Client: This site on a bacterial DUF1963 domain-containing protein mixes exposed aromatic and aliphatic side chains with acidic ones, largely on loops. How can a binder cover the greasy parts while satisfying the charges and backbone groups between them?

The target is: MIKCNLISKISIFSDSNVIGRIGGNIPEFFLDKLDDIQGYKFYLTVQNPDDGHEYITIVIPERYDDMIDNNIYPNCSVKVITHNFSDESNNDAFTIKHINKAAIVGYDKVESEEFDFITKTEEARLIQSEDYYLDALQKDGYQFFMQIDEDYYPDALLDGDYIFGYGALYLYKKISGGNTIAGFWQYS

The starting 65-residue minibinder is: MDEEIRELIAEAEKLDLSRRGALILENFKKLFVEVLANPGSSEADRRYLRRRFEKHRARIERDLQ

Predicted complex (target, then binder):
């Protein structure tokens, strides 16, 4: 076994090896940039496994129809914003109320067949095998970065509907440390 | 077995579903096809898709009650 994945997990009881947070309030970083996330809700923020000084924040459209209608690059409506570490703010205007705030812990090196909530691996594990998810990303020089899979939510995380329809979000990155984006998401 | 799943889908299609519910049903139908049609997938991939299929099946059966 020479290939490995990096994984992170949602932990509702632990503050050890915390590298991010799902739910709760927006990071303080956004308090003077609220226009950048207008019409969105905060999903999660997590340390970049390739750059320990960078955090990746994911926000989703407030309206589910906008999310569903626009789920594939270049028209994926999920927004990714990178920034340095930022504490949770007291501003709850962008909070998804049915997510019970929890820590994201990791990253752990595991065998290449092992997946969890966040998995950095060489090849995306797709729910639907359709090629059209990948076409524009490949054409524009984006490489698969990591995926976020709702199959790994702990039982107590949600008091309501799944964010991606019990699906997964697939993040992409330009070669040479460029822009990180949401490539597509799949619902199940 | 397949007939039971097809009947479950037919019963669920009679419900007055929200847009979210209708999308869930459509993805359940796709997952069913993927589980049946994908014999060349790794065992790990098949276990993953079957787990997702069974979770959705249980949800649909509950909602029909």
């Amino acid at each position: 076994m020479i290939k490995c994945n990096l994984i992170s997990k949602i932990s509702i009881f632990s503050d050890s090896n915390v590298i991010g947070r799902i739910g709760g309030n927006i990071p303080e970083f956004f308090l003077d940039k609220l226009d950048d996330i207008q019409g969105y809700k905060f999903y999660l923020t997590v340390q970049n496994p390739d750059d320990g000084h960078e955090y990746i924040t994911i926000v989703i459209p407030e309206r589910y129809d906008d999310m569903i209608d626009n789920n594939i690059y270049p028209n994926c409506s999920v927004k990714v914003i990178t920034h340095n570490f930022s504490d949770e703010s007291n501003n709850d205007a962008f909070t998804i109320k049915h997510i019970n705030k929890a820590a994201i812990v990791g990253y752990d090196k595991v065998e290449s067949e092992e997946f969890d909530f966040i998995t950095k691996t060489e090849e995306a594990r797709l729910i639907q095998s359709e090629d059209y998810y990948l076409d524009a990303l490949q054409k524009d020089g984006y490489q698969f970065f990591m995926q976020i899979d709702e199959d790994y939510y702990p039982d107590a995380l949600l008091d309501g509907d799944y964010i991606f329809g019990y699906g997964a979000l697939y993040l992409y990155k330009k070669i040479s440390g460029g822009n990180t984006i949401a490539g597509f998401w799949q619902y199940s | 077995m397949d007939e039971e799943i097809r009947e479950l889908i037919a019963e669920a299609e009679k419900l007055d579903l929200s847009r979210r519910g209708a999308l869930i049903l459509e993805n359940f139908k796709k997952l069913f096809v993927e589980v049946l049609a994908n014999p060349g997938s790794s065992e790990a991939d098949r276990r993953y898709l079957r787990r997702r299929f069974e979770k959705h099946r249980a949800r649909i059966e509950r909602d029909l009650q």

Consultant: It approaches with helices 2 and 3. Each design modifies the best so far, which we call the baseline. All structures and shifts in binding are computed predictions, with no measurement to confirm them.

Client: Take A44I+R52L, in helix 3. A44 has no steady partner, while R52 salt-bridges target D149, lies against I127 and Y166, and hydrogen-bonds to S188 and the Y166 backbone.

Consultant: The pair is predicted to diminish binding, and no reliable pose emerges. Leucine cannot replace arginine's polar bonds, a plausible cost.

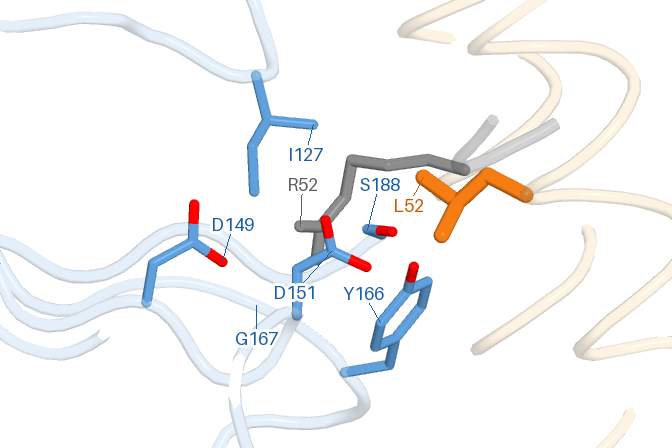
R52L near target D149 and Y166, overlaid on the baseline pose, with the old side chain gray, the new orange and target residues blue. In every panel, a dashed line is a polar contact in that particular model; only those that persist from model to model count as bonds in the text.

Client: What about R52F+K55L? Both original side chains rest against target Y166.

Consultant: This scores below the baseline, its placement uncertain. Removing two positive charges probably suits this acidic neighborhood poorly.

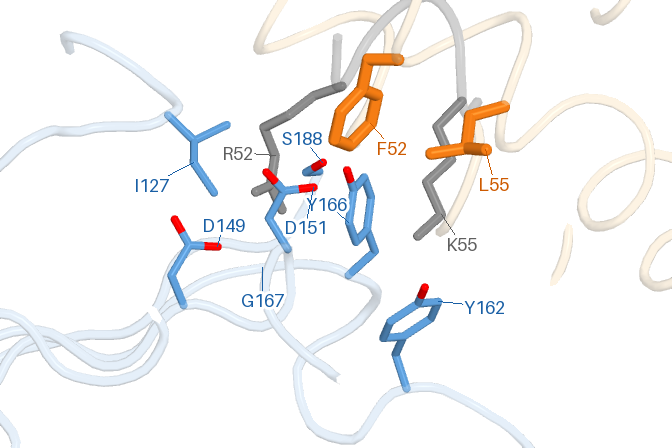
R52F+K55L overlaid on the baseline pose near target D149, D151 and Y166.

Client: And R20N+L23M, in helix 2? R20 meets target Y64 and pairs with D161; L23 touches target I68 and Y187.

Consultant: Predicted binding diminishes. The new contacts are unresolved, but short, neutral asparagine cannot preserve the salt bridge.

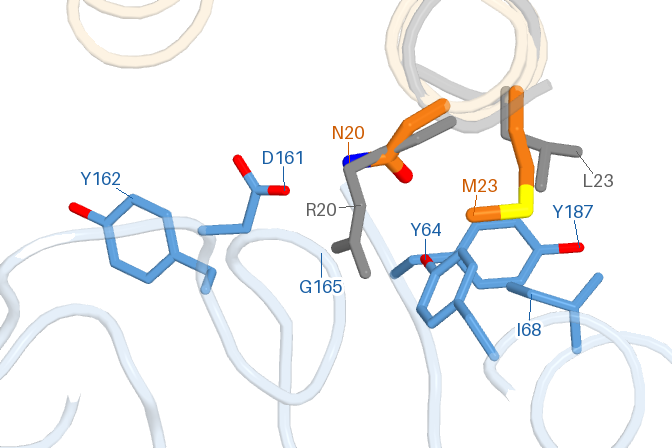
R20N+L23M overlaid on the baseline pose near target Y64, I68 and D161.

Client: Y48E+R52I+K55F? Besides the two basic residues, this replaces Y48, which leans on target R125 and hydrogen-bonds to D149.

Consultant: It scores below the baseline and lacks a dependable pose. Glutamate may repel target D149 just as the compensating arginine disappears.

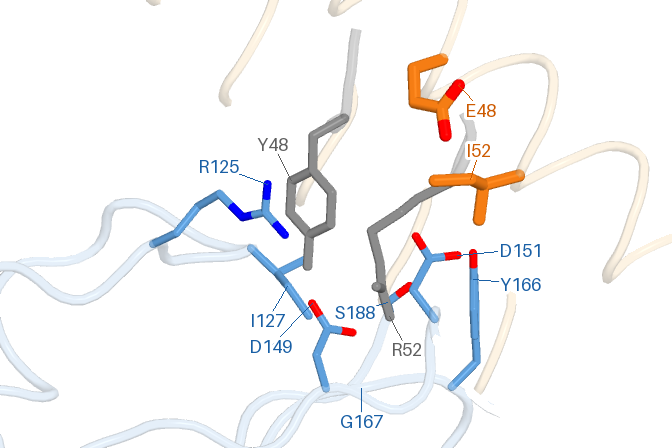
Y48E+R52I overlaid on the baseline pose near target R125 and D149.

Client: R20G+L23Q+E34K revisits the helix 2 pair and changes E34, which hydrogen-bonds to target S129 near the like-charged E130.

Consultant: Together they are predicted to diminish binding. Without a trustworthy pose, I suspect lost packing and a helix loosened by glycine, which could mask any benefit from lysine.

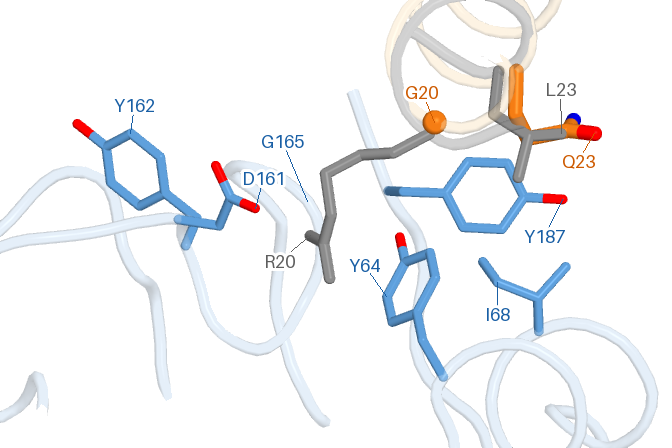
R20G+L23Q overlaid on the baseline pose near target Y64, I68 and Y187.

Client: How does I5V+K55R fare? I5, in helix 1, has no lasting target contact, and K55 touches target Y166.

Consultant: Though conservative, it scores below the baseline. No clear binding arrangement is available to explain why.

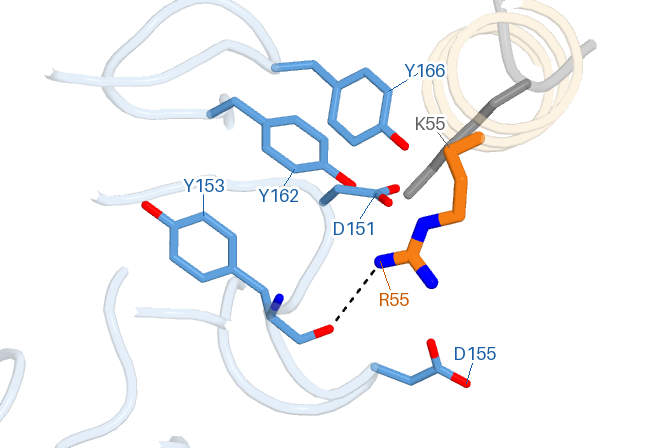
K55R near target Y162 and Y166.

Client: Y48H+L49Y? These helix 3 neighbors cover target R125 and I127, respectively.

Consultant: Binding is expected to diminish, and the geometry is uncertain. Histidine may fall short of target D149, or the new tyrosine may crowd I127.

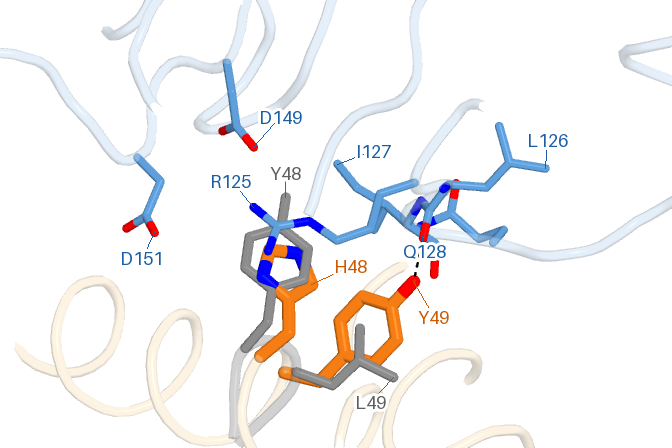
Y48H+L49Y near target R125, I127 and D149.

Client: Consider L31F+R52S. L31, in helix 2, grazes target I127 and S188, both also contacted by binder R52.

Consultant: The design scores below the baseline, with no settled pose. Serine is probably too short to rebuild arginine's network.

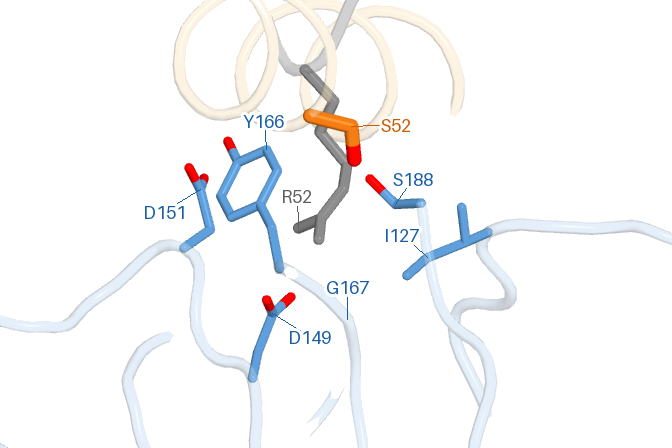
R52S overlaid on the baseline pose near target D149, Y166 and S188.

Client: L31R+E34N changes that grazing leucine and the glutamate bonded to target S129.

Consultant: That is predicted to diminish binding. Its contacts cannot be assigned, though partly burying a charge at position 31 could be costly.

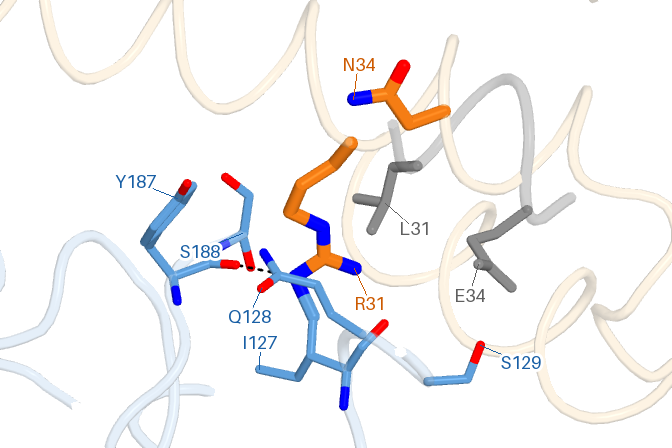
L31R+E34N near target I127, S129 and S188.

Client: R20D+R46Q+Y48H? R20 and Y48 engage target D161 and D149, respectively; R46, in helix 3, has no regular partner.

Consultant: It scores below the baseline, still the starting design. Placement is unreliable, but aspartate could turn attraction to target D161 into repulsion.

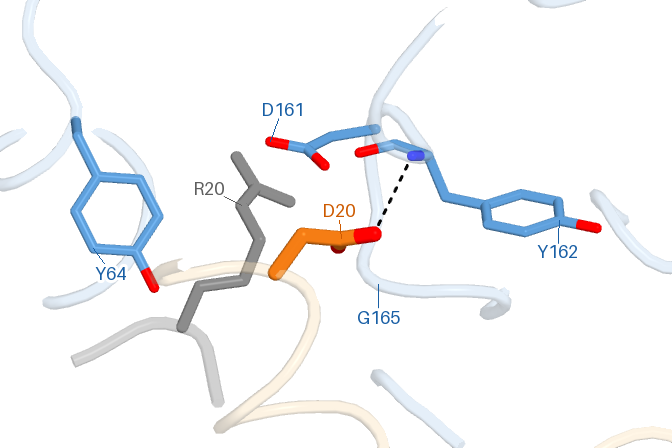
R20D near target Y64 and D161.

Client: What of I24R+E34R, in helix 2? I24 brushes target S188, and E34 sits by target S129 and E130.

Consultant: This is predicted to boost binding, and both substitutions carry forward. R24 only skims target Y187 and S188, while R34 hydrogen-bonds to the target backbone at L126 and I127. Trading a repelled acid for a long hydrogen-bond donor probably helps, although neither substitution is tested alone.

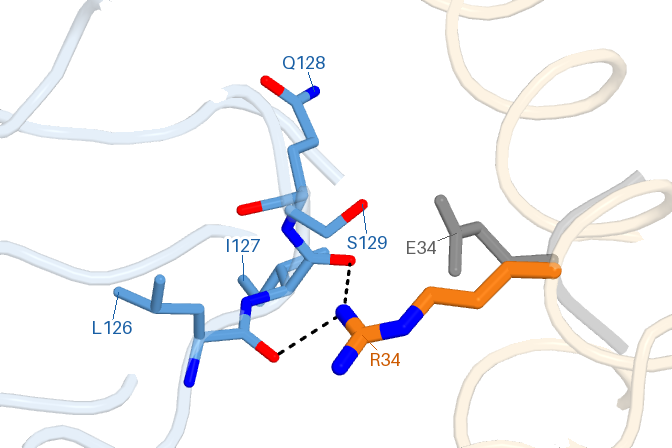
E34R near target L126, I127 and S129.

Client: R20K+R34M+R51D? R20 engages target Y64, D161 and Y187, R34 holds that backbone, and R51, in helix 3, salt-bridges target D151.

Consultant: The trio scores below the new baseline. K20 keeps its salt bridge, but M34 makes only glancing contact and D51 has no steady partner. The lost polar bonds likely matter.

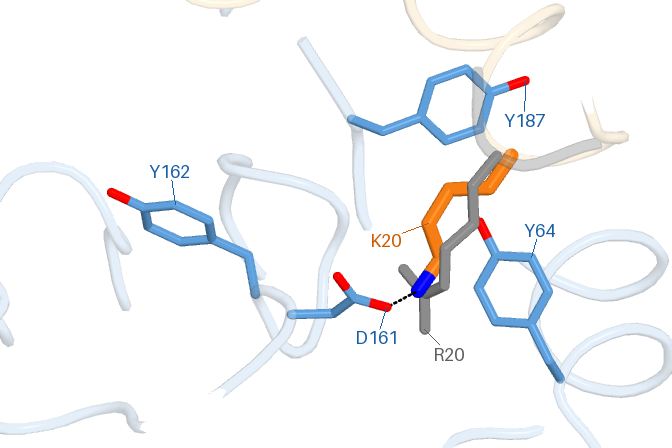
R20K near target Y64 and D161.

Client: And Y48W+H56S, in helix 3? Y48 contacts target R125 and D149, while H56 rests on target S188.

Consultant: It scores above the baseline and replaces it. W48 retains both contacts and adds target L126 and I127, whereas S56 hardly reaches S188. The larger ring plausibly covers more loop while still donating a hydrogen bond, though serine may contribute too.

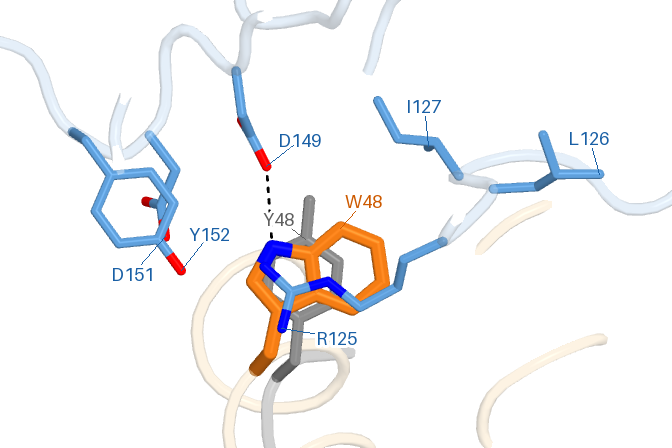
Y48W near target R125, L126, I127 and D149.

Client: R19K+R20F+N27Q, all in helix 2? R19 bridges to target D65 and D69 and touches I68; R20 engages target Y64 and D161; N27 lies against target Y187 and S188.

Consultant: The combination is predicted to boost binding, so all three stay. F20 nestles among target Y64, I68, G165, W185 and Y187. K19 keeps only the D69 bridge, Q27 hydrogen-bonds to target Q128, and binder R24 now bonds to the target's G165 backbone. Filling the aromatic patch may outweigh the sacrificed salt bridges and binder L23's lost contact with I68, but the credit cannot be divided.

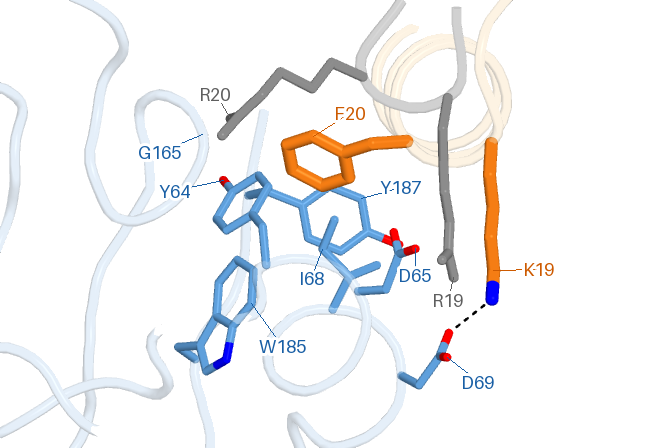
R19K+R20F near target Y64, D69, W185 and Y187.

Client: D16P+R50G? Neither D16, in a binder loop, nor R50, in helix 3, steadily touches the target.

Consultant: This scores below the baseline. The replacements make no steady contact either, yet F20 loses target G165, W185 and Y187, despite added contacts from binder L23, Q27 and L31. Altered backbone flexibility may shift helix 2.

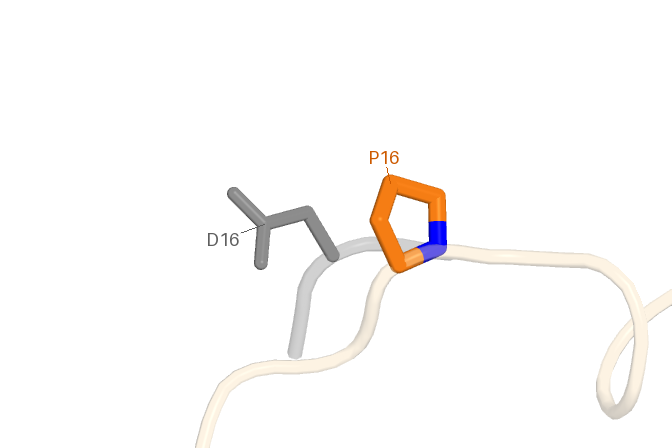
D16P, with no target residue close enough to draw.

Client: What about D16P+R57K? R57, in helix 3, likewise lacks a consistent target partner.

Consultant: Predicted binding diminishes sharply. Neither new residue engages the target, and F20 loses the same contacts. That casts suspicion on the shared proline, although the contacts do not explain the larger drop.

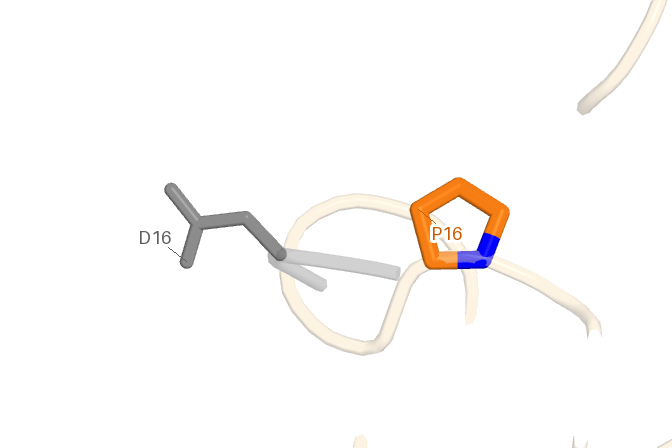
D16P, with the old binder overlaid on the new pose and no target residue near enough to draw.

Client: F20L+W48F? F20 occupies the aromatic patch; W48 now lies against target R125, I127 and D151 and bonds to D149.

Consultant: It scores far below the baseline. L20 reaches only target Y64, and F48 still covers the loop but cannot hydrogen-bond to D149. Binder D45 also loses its salt bridge to target R125. Both smaller side chains may contribute.

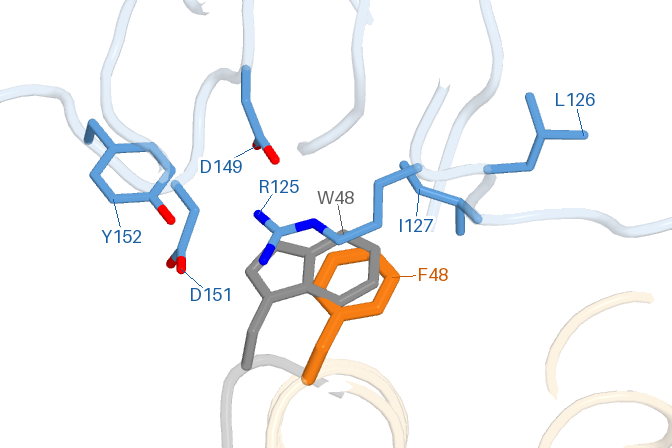
W48F near target R125, I127 and D149.

Client: And F20M+L23F? Both original residues touch target Y187, with F20 spanning the surrounding patch.

Consultant: This is predicted to diminish binding greatly. M20 keeps target Y64 and Y187, and F23 reaches I68, W185 and Y187, but binder R24 loses its bonds to the target backbone. A ring one helical turn along apparently cannot stand in for F20.

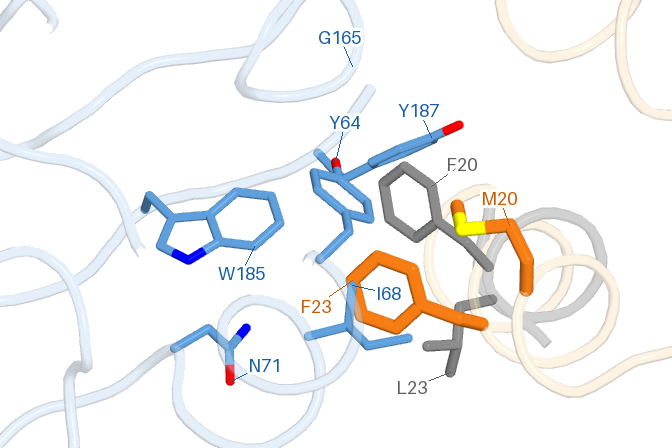
F20M+L23F near target Y64, I68, W185 and Y187.

Client: Which design comes out best overall?

Consultant: The one carrying R19K+R20F+I24R+N27Q+E34R+Y48W+H56S. It scores far above the start, with a confidently predicted interface.

Its sequence is: MDEEIRELIAEAEKLDLSKFGALRLEQFKKLFVRVLANPGSSEADRRWLRRRFEKSRARIERDLQ

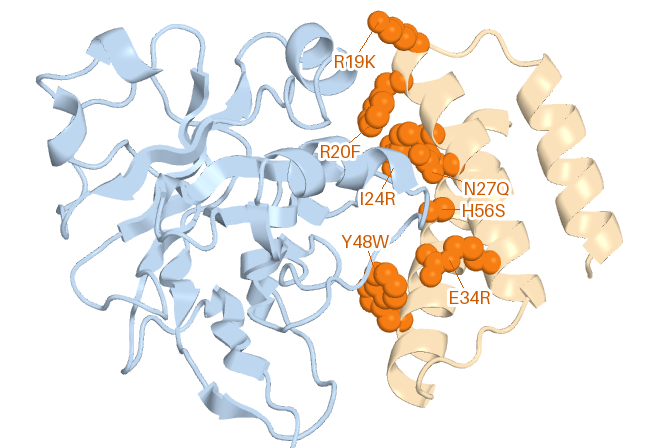
The final complex, with the target pale blue, the binder pale orange and side chains that differ from the start as orange spheres.

Client: So what does this target want from a binder?

Consultant: The predictions favor two aromatic anchors: phenylalanine at binder position 20, against target Y64, W185 and Y187, and tryptophan at 48, covering target R125 and I127 while bonding to D149. Around them, they favor long hydrogen-bond donors: R24 and R34 for the target backbone, Q27 for target Q128, and R52 for target D149, Y166 and S188. Binder K19, K30 and R51 pair with target D69, E130 and D151, respectively, while binder L23 and K55 cover target tyrosines.

They argue against replacing R52, shrinking the anchors, placing acids at 20, 48 or 51, or putting proline at 16. Because every design combines substitutions, each of these single-position preferences remains an inference.